The site on this colicin D immunity protein domain-containing protein from Chloroflexota poses a mixed chemical problem: its helices expose nonpolar side chains among charged, mostly acidic ones. A binder has to cover the former without leaving the latter buried and unpaired.

Target: MEFSCDDLVSAIAEHLAGRLSRKQLAAWAFDRFYELEQGEIIVPPEEEAVIRDALDDLMFADDAPFVLSEGELRQLMERLAQV

Starting nanobody: QVQLVESGGGLVQAGGSLRLSCAASGRVGKLLTMGWYRQAPGKQRELVAAITILGETSYGDFVKGRFTISRGNAKNTVYLQMNSLSVEDTAVYYCAATQRFLTPEERSDPSSYSYWGQGTQVTVSS

The predicted pose of the binder on its target:
Amino acid sequence: MEFSCDDLVSAIAEHLAGRLSRKQLAAWAFDRFYELEQGEIIVPPEEEAVIRDALDDLMFADDAPFVLSEGELRQLMERLAQV
Amino acid sequence: QVQLVESGGGLVQAGGSLRLSCAASGRVGKLLTMGWYRQAPGKQRELVAAITILGETSYGDFVKGRFTISRGNAKNTVYLQMNSLSVEDTAVYYCAATQRFLTPEERSDPSSYSYWGQGTQVTVSS
Repeated sequence: MEFSCDDLVSAIAEHLAGRLSRKQLAAWAFDRFYELEQGEIIVPPEEEAVIRDALDDLMFADDAPFVLSEGELRQLMERLAQV
Repeated sequence: QVQLVESGGGLVQAGGSLRLSCAASGRVGKLLTMGWYRQAPGKQRELVAAITILGETSYGDFVKGRFTISRGNAKNTVYLQMNSLSVEDTAVYYCAATQRFLTPEERSDPSSYSYWGQGTQVTVSS
């Protein structure tokens, strides 16, 4: 199963648009992180480091003090779009 | 490299409508802000419309509700629906885009955009 920075941008955008809750985004990120560790998803090699860092940040972001602000999420989207 | 390709321009009678399309080609991630600028002979390039990946929009004052920008279903695609056209709308229309999340002020500044199309001519006859 293919997975890329574009999928992360889309998921964050769904959250910021109000269609995906903070908890749902974190759970989604945890599931993708687990699938990556198990070899169930394939990521472009040049995107792997950025994807891992983003998933790590997102999967803990449903609880204080790890909650990411809207501004931080917009900045993350910009970093993901530039890979 | 990334290229923006516009289509849909042409000759139309005053009061008529046109729909412009723009799609990005090449290897690029999602473009977070995309839009349309126009330039008439002897004038500076000016914002027509811009839209972010979240659907936030900005329009030039001259639009006055006549034009609508929208994102397409395909990645990095935008449309401009242009209604009630007048001769004053005659210009070259350029697609513009960036990987940045632009603020309303930045959307009106051409220097905020990283990619530009070659432009498509819109000519409105009386």

All structures and outcomes here reflect how a prediction model saw the interface, and none was measured at the bench. Numbering is sequential along each chain rather than by an antibody scheme. Each step started from the parent sequence, the best design so far, and changes were carried forward only where stated.

## Step 1: I53T

Ile53 in CDR2 grazed target Val9 and Met77. The variant was predicted to bind worse. Thr53 brushed only Met77, suggesting that a smaller, polar side chain covered this nonpolar surface less well.

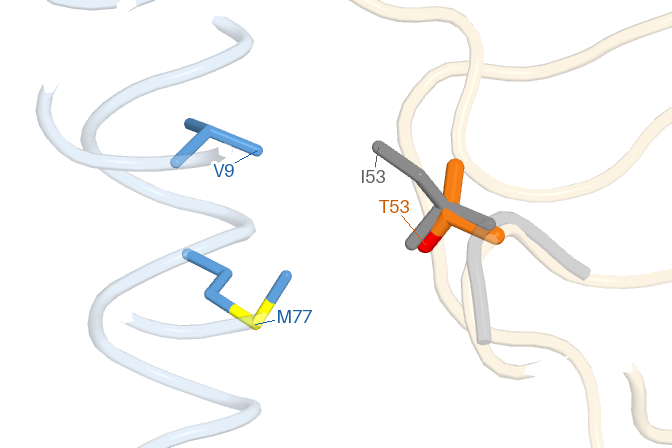
I53T near target Val9 and Met77, with the old side chain gray, the new one orange and target residues blue. Dashes in these pictures mark polar contacts in a single prediction; the text follows the consensus of the predictions, so the two can differ.

## Step 2: G29R/K30V

In CDR1, Gly29 lay lightly against target Asp6 and Ala81. Binder Lys30 packed against Asp6 and Val9, hydrogen-bonding to Ser10 and, through its backbone, to Asp6. The pair gave a predicted gain and became the parent sequence.

Arg29 rested on target Cys5, Asp6 and Ala81, formed a salt bridge with Glu47 and hydrogen-bonded to the Val83 backbone. Val30 kept the lysine's contacts except Ser10. Arginine plausibly suited this acidic corner, though neither change was tested alone.

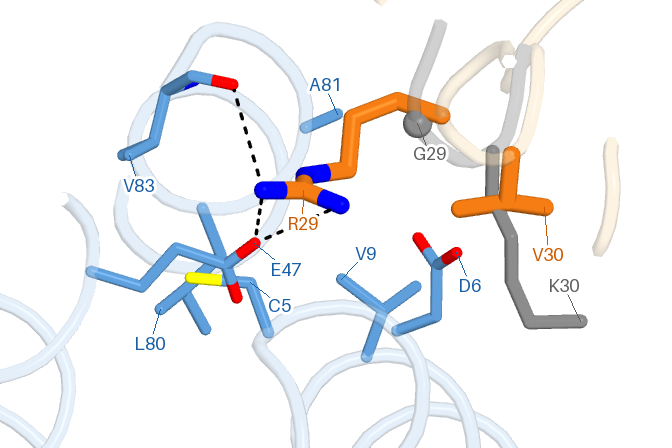
G29R/K30V with target Asp6, Val9, Glu47 and Val83.

## Step 3: R29I

Arg29 linked the target's Asp6 region to Glu47 and Val83. With isoleucine, the design was predicted to bind far worse, and it could not be placed reliably. A short hydrocarbon presumably could not replace arginine's charge and hydrogen bonding.

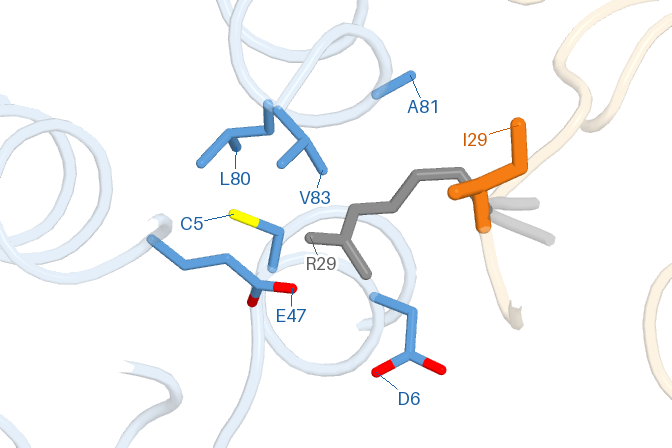
R29I with target Asp6, Glu47 and Val83.

## Step 4: L32Y/R100K

Leu32 in CDR1 sat against target Met77, Glu78 and Ala81, while Arg100 in CDR3 skimmed Glu78 and Gln82. The predicted loss was large. No dependable binding arrangement emerged; tyrosine may have crowded the helix, but the lysine's share was unknown.

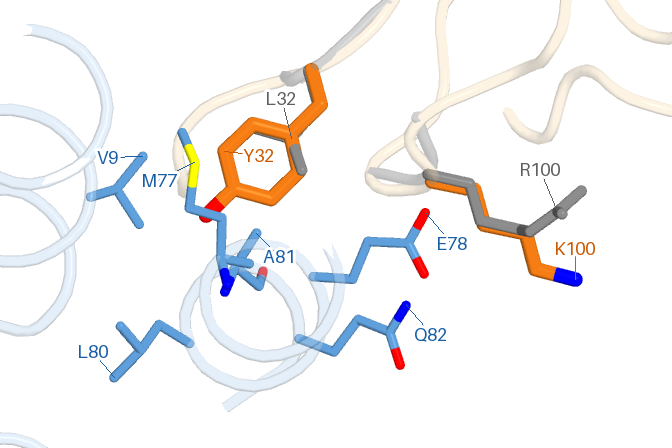
L32Y/R100K laid onto the parent sequence's pose, near target Met77, Glu78, Ala81 and Gln82.

## Step 5: L54I

Leu54 in CDR2 covered target Ala13 and Leu16. The change was predicted to stabilize the complex and was kept. Ile54 held the same partners, and neighbouring Ile53 now packed against target Met77. Branching nearer the backbone may have seated the loop better.

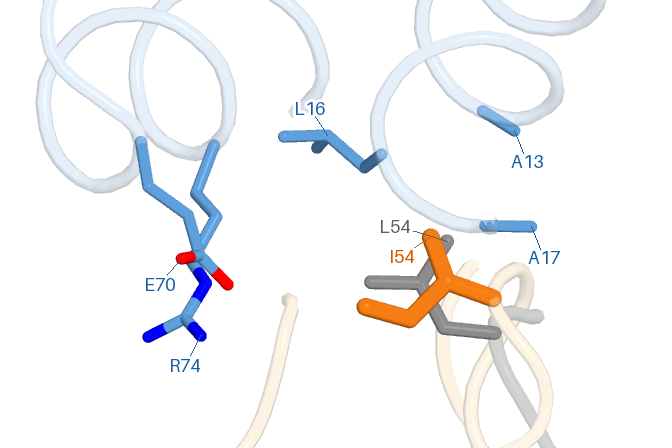
L54I with target Ala13, Leu16 and Ala17.

## Step 6: R29Y/I54F

Arg29 by now paired with both Asp6 and Glu47 of the target, and Ile54 lay on Ala13 and Leu16. The two aromatics were predicted to destabilize the complex severely, and the binder's placement became uncertain. Lost charge, added bulk or both could have been responsible.

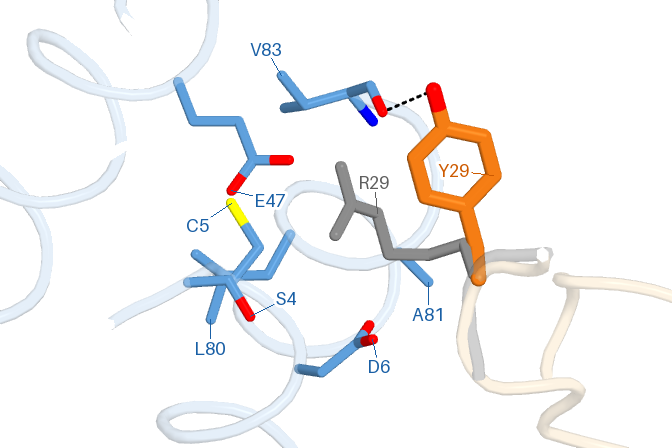
R29Y with target Asp6, Glu47 and Val83.

## Step 7: S108G

Ser108 in CDR3 had no persistent contact with the target. Predicted binding was essentially unchanged, and the parent sequence stayed. Gly108 had none either, consistent with a position outside the interface.

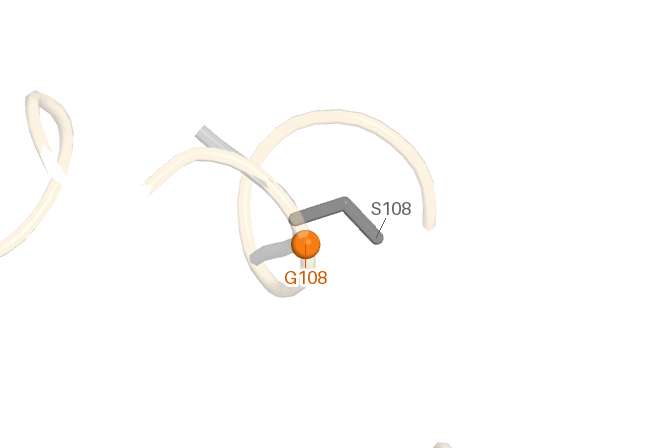
S108G, with no target residue close enough to draw.

## Step 8: I53T

Ile53 now packed against target Ala13 and Met77. This time threonine brought a large predicted loss. It only grazed both residues, and binder Gln99 lost its packing against target Gln82. The change probably cost more than in step 1 because isoleucine had become better engaged.

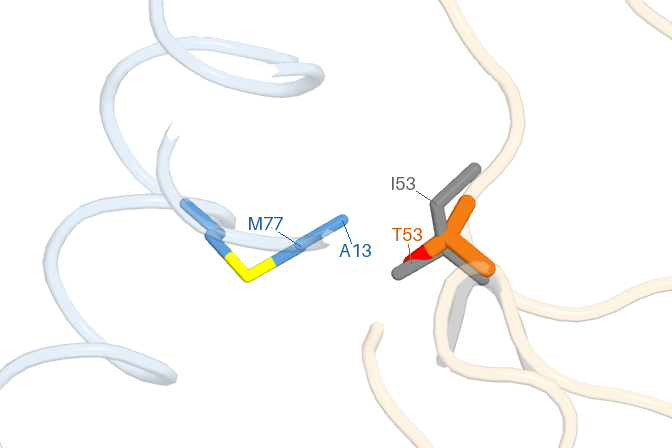
I53T with target Ala13 and Met77.

## Step 9: I54M/Q99Y

Ile54 contacted target Ala13 and Leu16; Gln99 in CDR3 lay against Ala81 and Gln82 and hydrogen-bonded to the Ala81 backbone. The variant was predicted to bind worse. Both replacements kept their packing partners, but the hydrogen bond disappeared, as did the packing of binder Val30 on Val9 and of Ile53 on Met77. Either change might have shifted the loops.

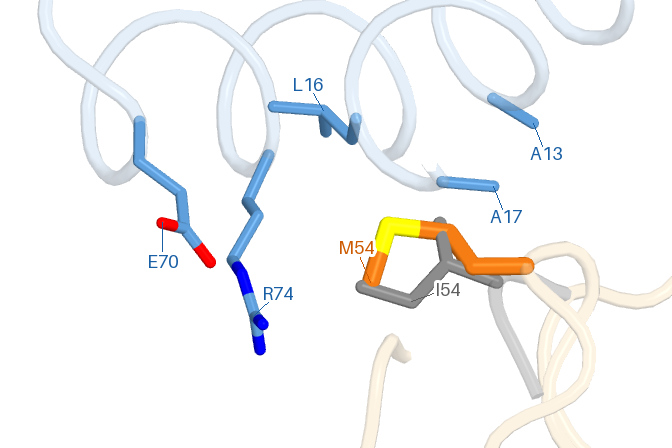
I54M with target Ala13, Leu16 and Ala17.

## Step 10: V30Y

Val30 rested on target Asp6 and Val9, its backbone hydrogen-bonded to Asp6. Tyrosine was roughly neutral for predicted binding and was not kept. It preserved those contacts, although binder Arg29 stopped packing against Asp6. A bond made by the backbone may help explain this tolerance.

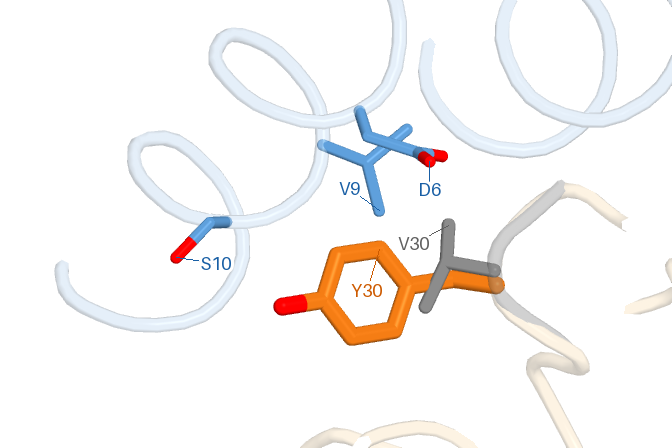
V30Y with target Asp6, Val9 and Ser10.

## Step 11: R29V/F101L

Arg29 bridged target Asp6 and Glu47. Phe101 in CDR3 covered target Arg74, Met77 and Glu78, with a backbone hydrogen bond to Glu78. A predicted loss followed.

Val29 merely brushed target Ala81 and Val83, while Leu101 retained every partner but Met77. Binder Ile54 gained packing on Ala17, and Ile53 lost it on Met77. The missing salt bridges seemed the likeliest cost.

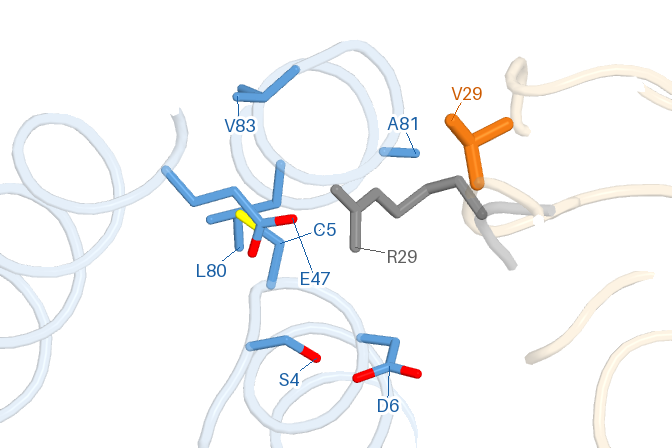
R29V with target Asp6, Glu47, Ala81 and Val83.

## Step 12: Q99N/F101L

Gln99 touched target Ala81 and Gln82, bonding to the Ala81 backbone, and Phe101 spanned Arg74, Met77 and Glu78. This pair was predicted to bind better and became the parent sequence.

Asn99 made only glancing contacts, and Leu101 held target Arg74 and Glu78, backbone bond included. Binder Ile54 gained Ala17, but Arg29 no longer packed on Cys5, nor Ile53 on Met77. These mostly thinner contacts did not explain the gain, and neither change could be credited alone.

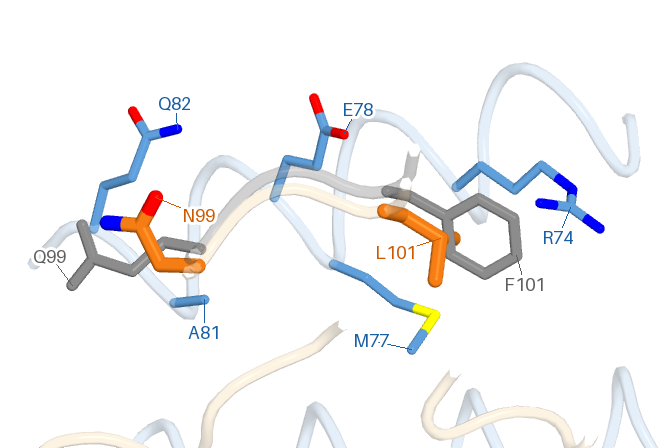
Q99N/F101L with target Arg74, Met77, Glu78, Ala81 and Gln82.

## Step 13: R29L/L101S

Arg29 engaged target Asp6, Glu47, Ala81 and Val83, while Leu101 lay along Arg74 and Glu78. The design was predicted to bind far worse.

Leu29 retained only Ala81, and binder Val30 lost its backbone bond to Asp6. Ser101 kept the Glu78 bond and traded packing for a hydrogen bond to Arg74. Binder Ile53 regained Met77 and Asn99 bonded to the Ala81 backbone, apparently too little to offset the lost charge and packing.

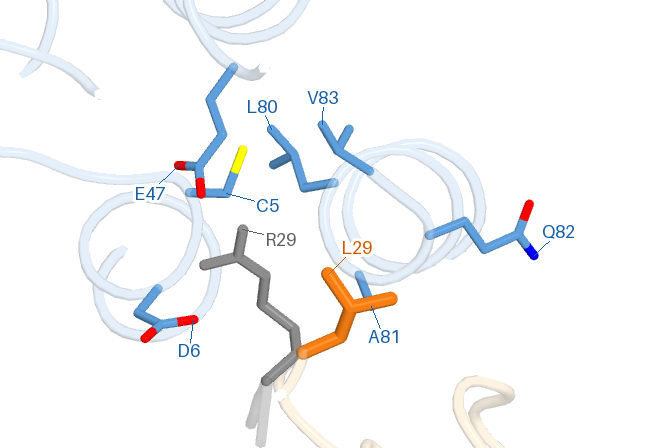
R29L with target Asp6, Glu47 and Ala81.

## Step 14: V28W/E56Q

Val28 in CDR1 skimmed target Asp6. Glu56 in CDR2 formed a salt bridge with target Arg74, close to the like-charged Glu70. Together the changes were predicted to destabilize the complex greatly. Trp28 still only skimmed Asp6, and Gln56 scarcely met Arg74. Losing the bridge probably outweighed any relief of repulsion, though tryptophan may have contributed.

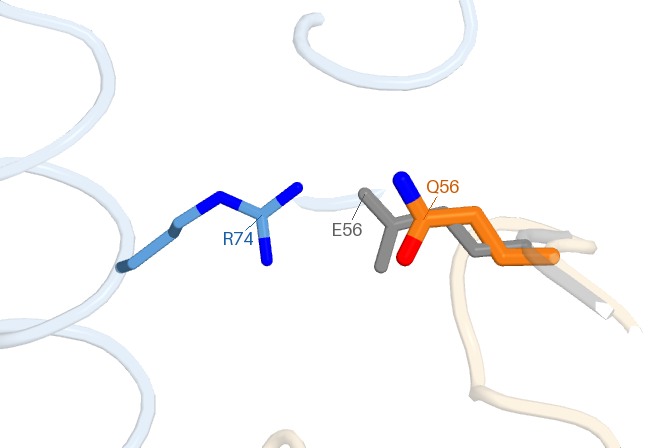
E56Q with target Arg74.

## Step 15: R29K/N99I

Arg29 paired with target Asp6 and Glu47 and bonded to the Val83 backbone; Asn99 grazed Glu78, Ala81 and Gln82. The result was a predicted loss.

Lys29 kept the Glu47 bridge and packed against Ala81 and Val83, but lost Asp6 and the hydrogen bond. Ile99 leaned on target Gln82, and binder Arg100 gained a salt bridge with Glu78. Lysine's single amine may not span as many partners as arginine's guanidinium group, although Ile99 could also have mattered.

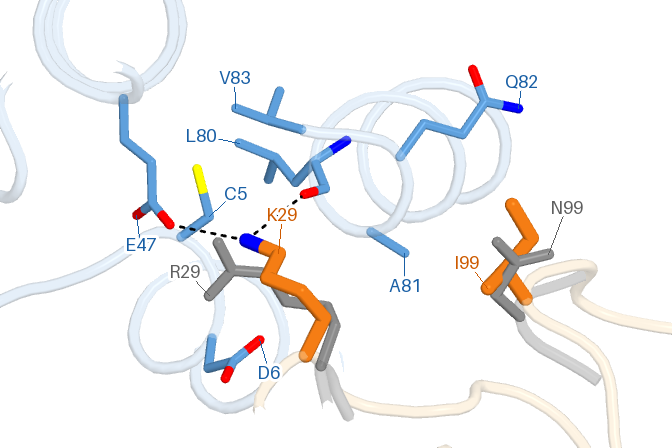
R29K/N99I with target Asp6, Glu47, Gln82 and Val83.

## Step 16: L32N

Leu32 was seated on target Met77, Glu78 and Ala81. Asparagine produced a large predicted loss. It touched those residues and Val9 only faintly, although binder Leu101 picked up Met77. A polar amide was probably a poor substitute for leucine's nonpolar surface.

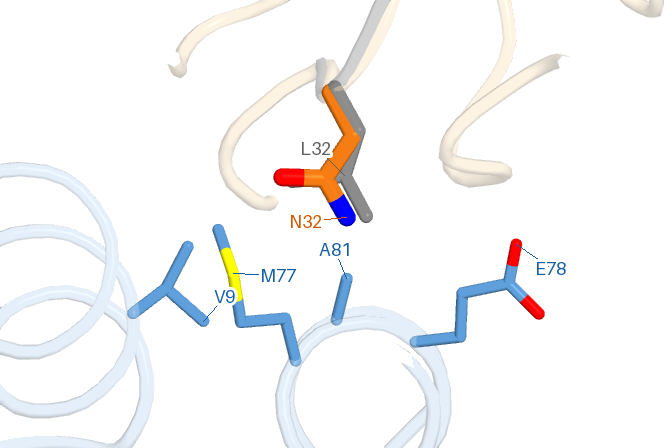
L32N with target Val9, Met77, Glu78 and Ala81.

## The resulting design

The best design came from step 12 and carried G29R/K30V/L54I/Q99N/F101L. It was predicted to bind far better than the start, with a confidently modelled interface.

Final nanobody: QVQLVESGGGLVQAGGSLRLSCAASGRVRVLLTMGWYRQAPGKQRELVAAITIIGETSYGDFVKGRFTISRGNAKNTVYLQMNSLSVEDTAVYYCAATNRLLTPEERSDPSSYSYWGQGTQVTVSS

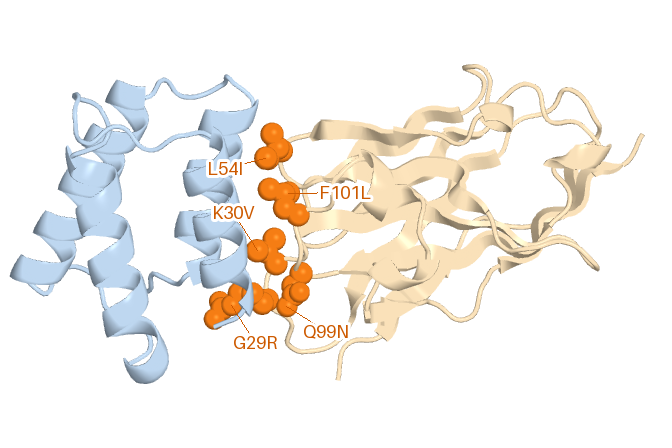
The whole final complex, with the target pale blue, the binder pale orange and side chains that differ from the start as orange spheres.

## What this target wants

The predictions favored aliphatic packing supported by matched charges. Binder Arg29 paired with target Asp6 and Glu47, binder Glu56 with target Arg74, and the untested framework Lys75 with Asp6. For packing, they favored leucine at binder position 32 against target Met77, Glu78 and Ala81, and isoleucines at 53 and 54 against Ala13, Leu16 and Ala17.

Binder positions 30 and 101 supplied backbone hydrogen bonds to target Asp6 and Glu78. Position 30 accepted valine or tyrosine, and leucine at 101 was favored together with asparagine at 99.

The predictions argued against replacing Arg29, since every such variant lost ground, even one with lysine. They also disfavored small polar residues at 32 and 53. Aromatics at 32 or 54, serine at 101 and a neutral residue at 56 looked risky, though each was seen only alongside another change.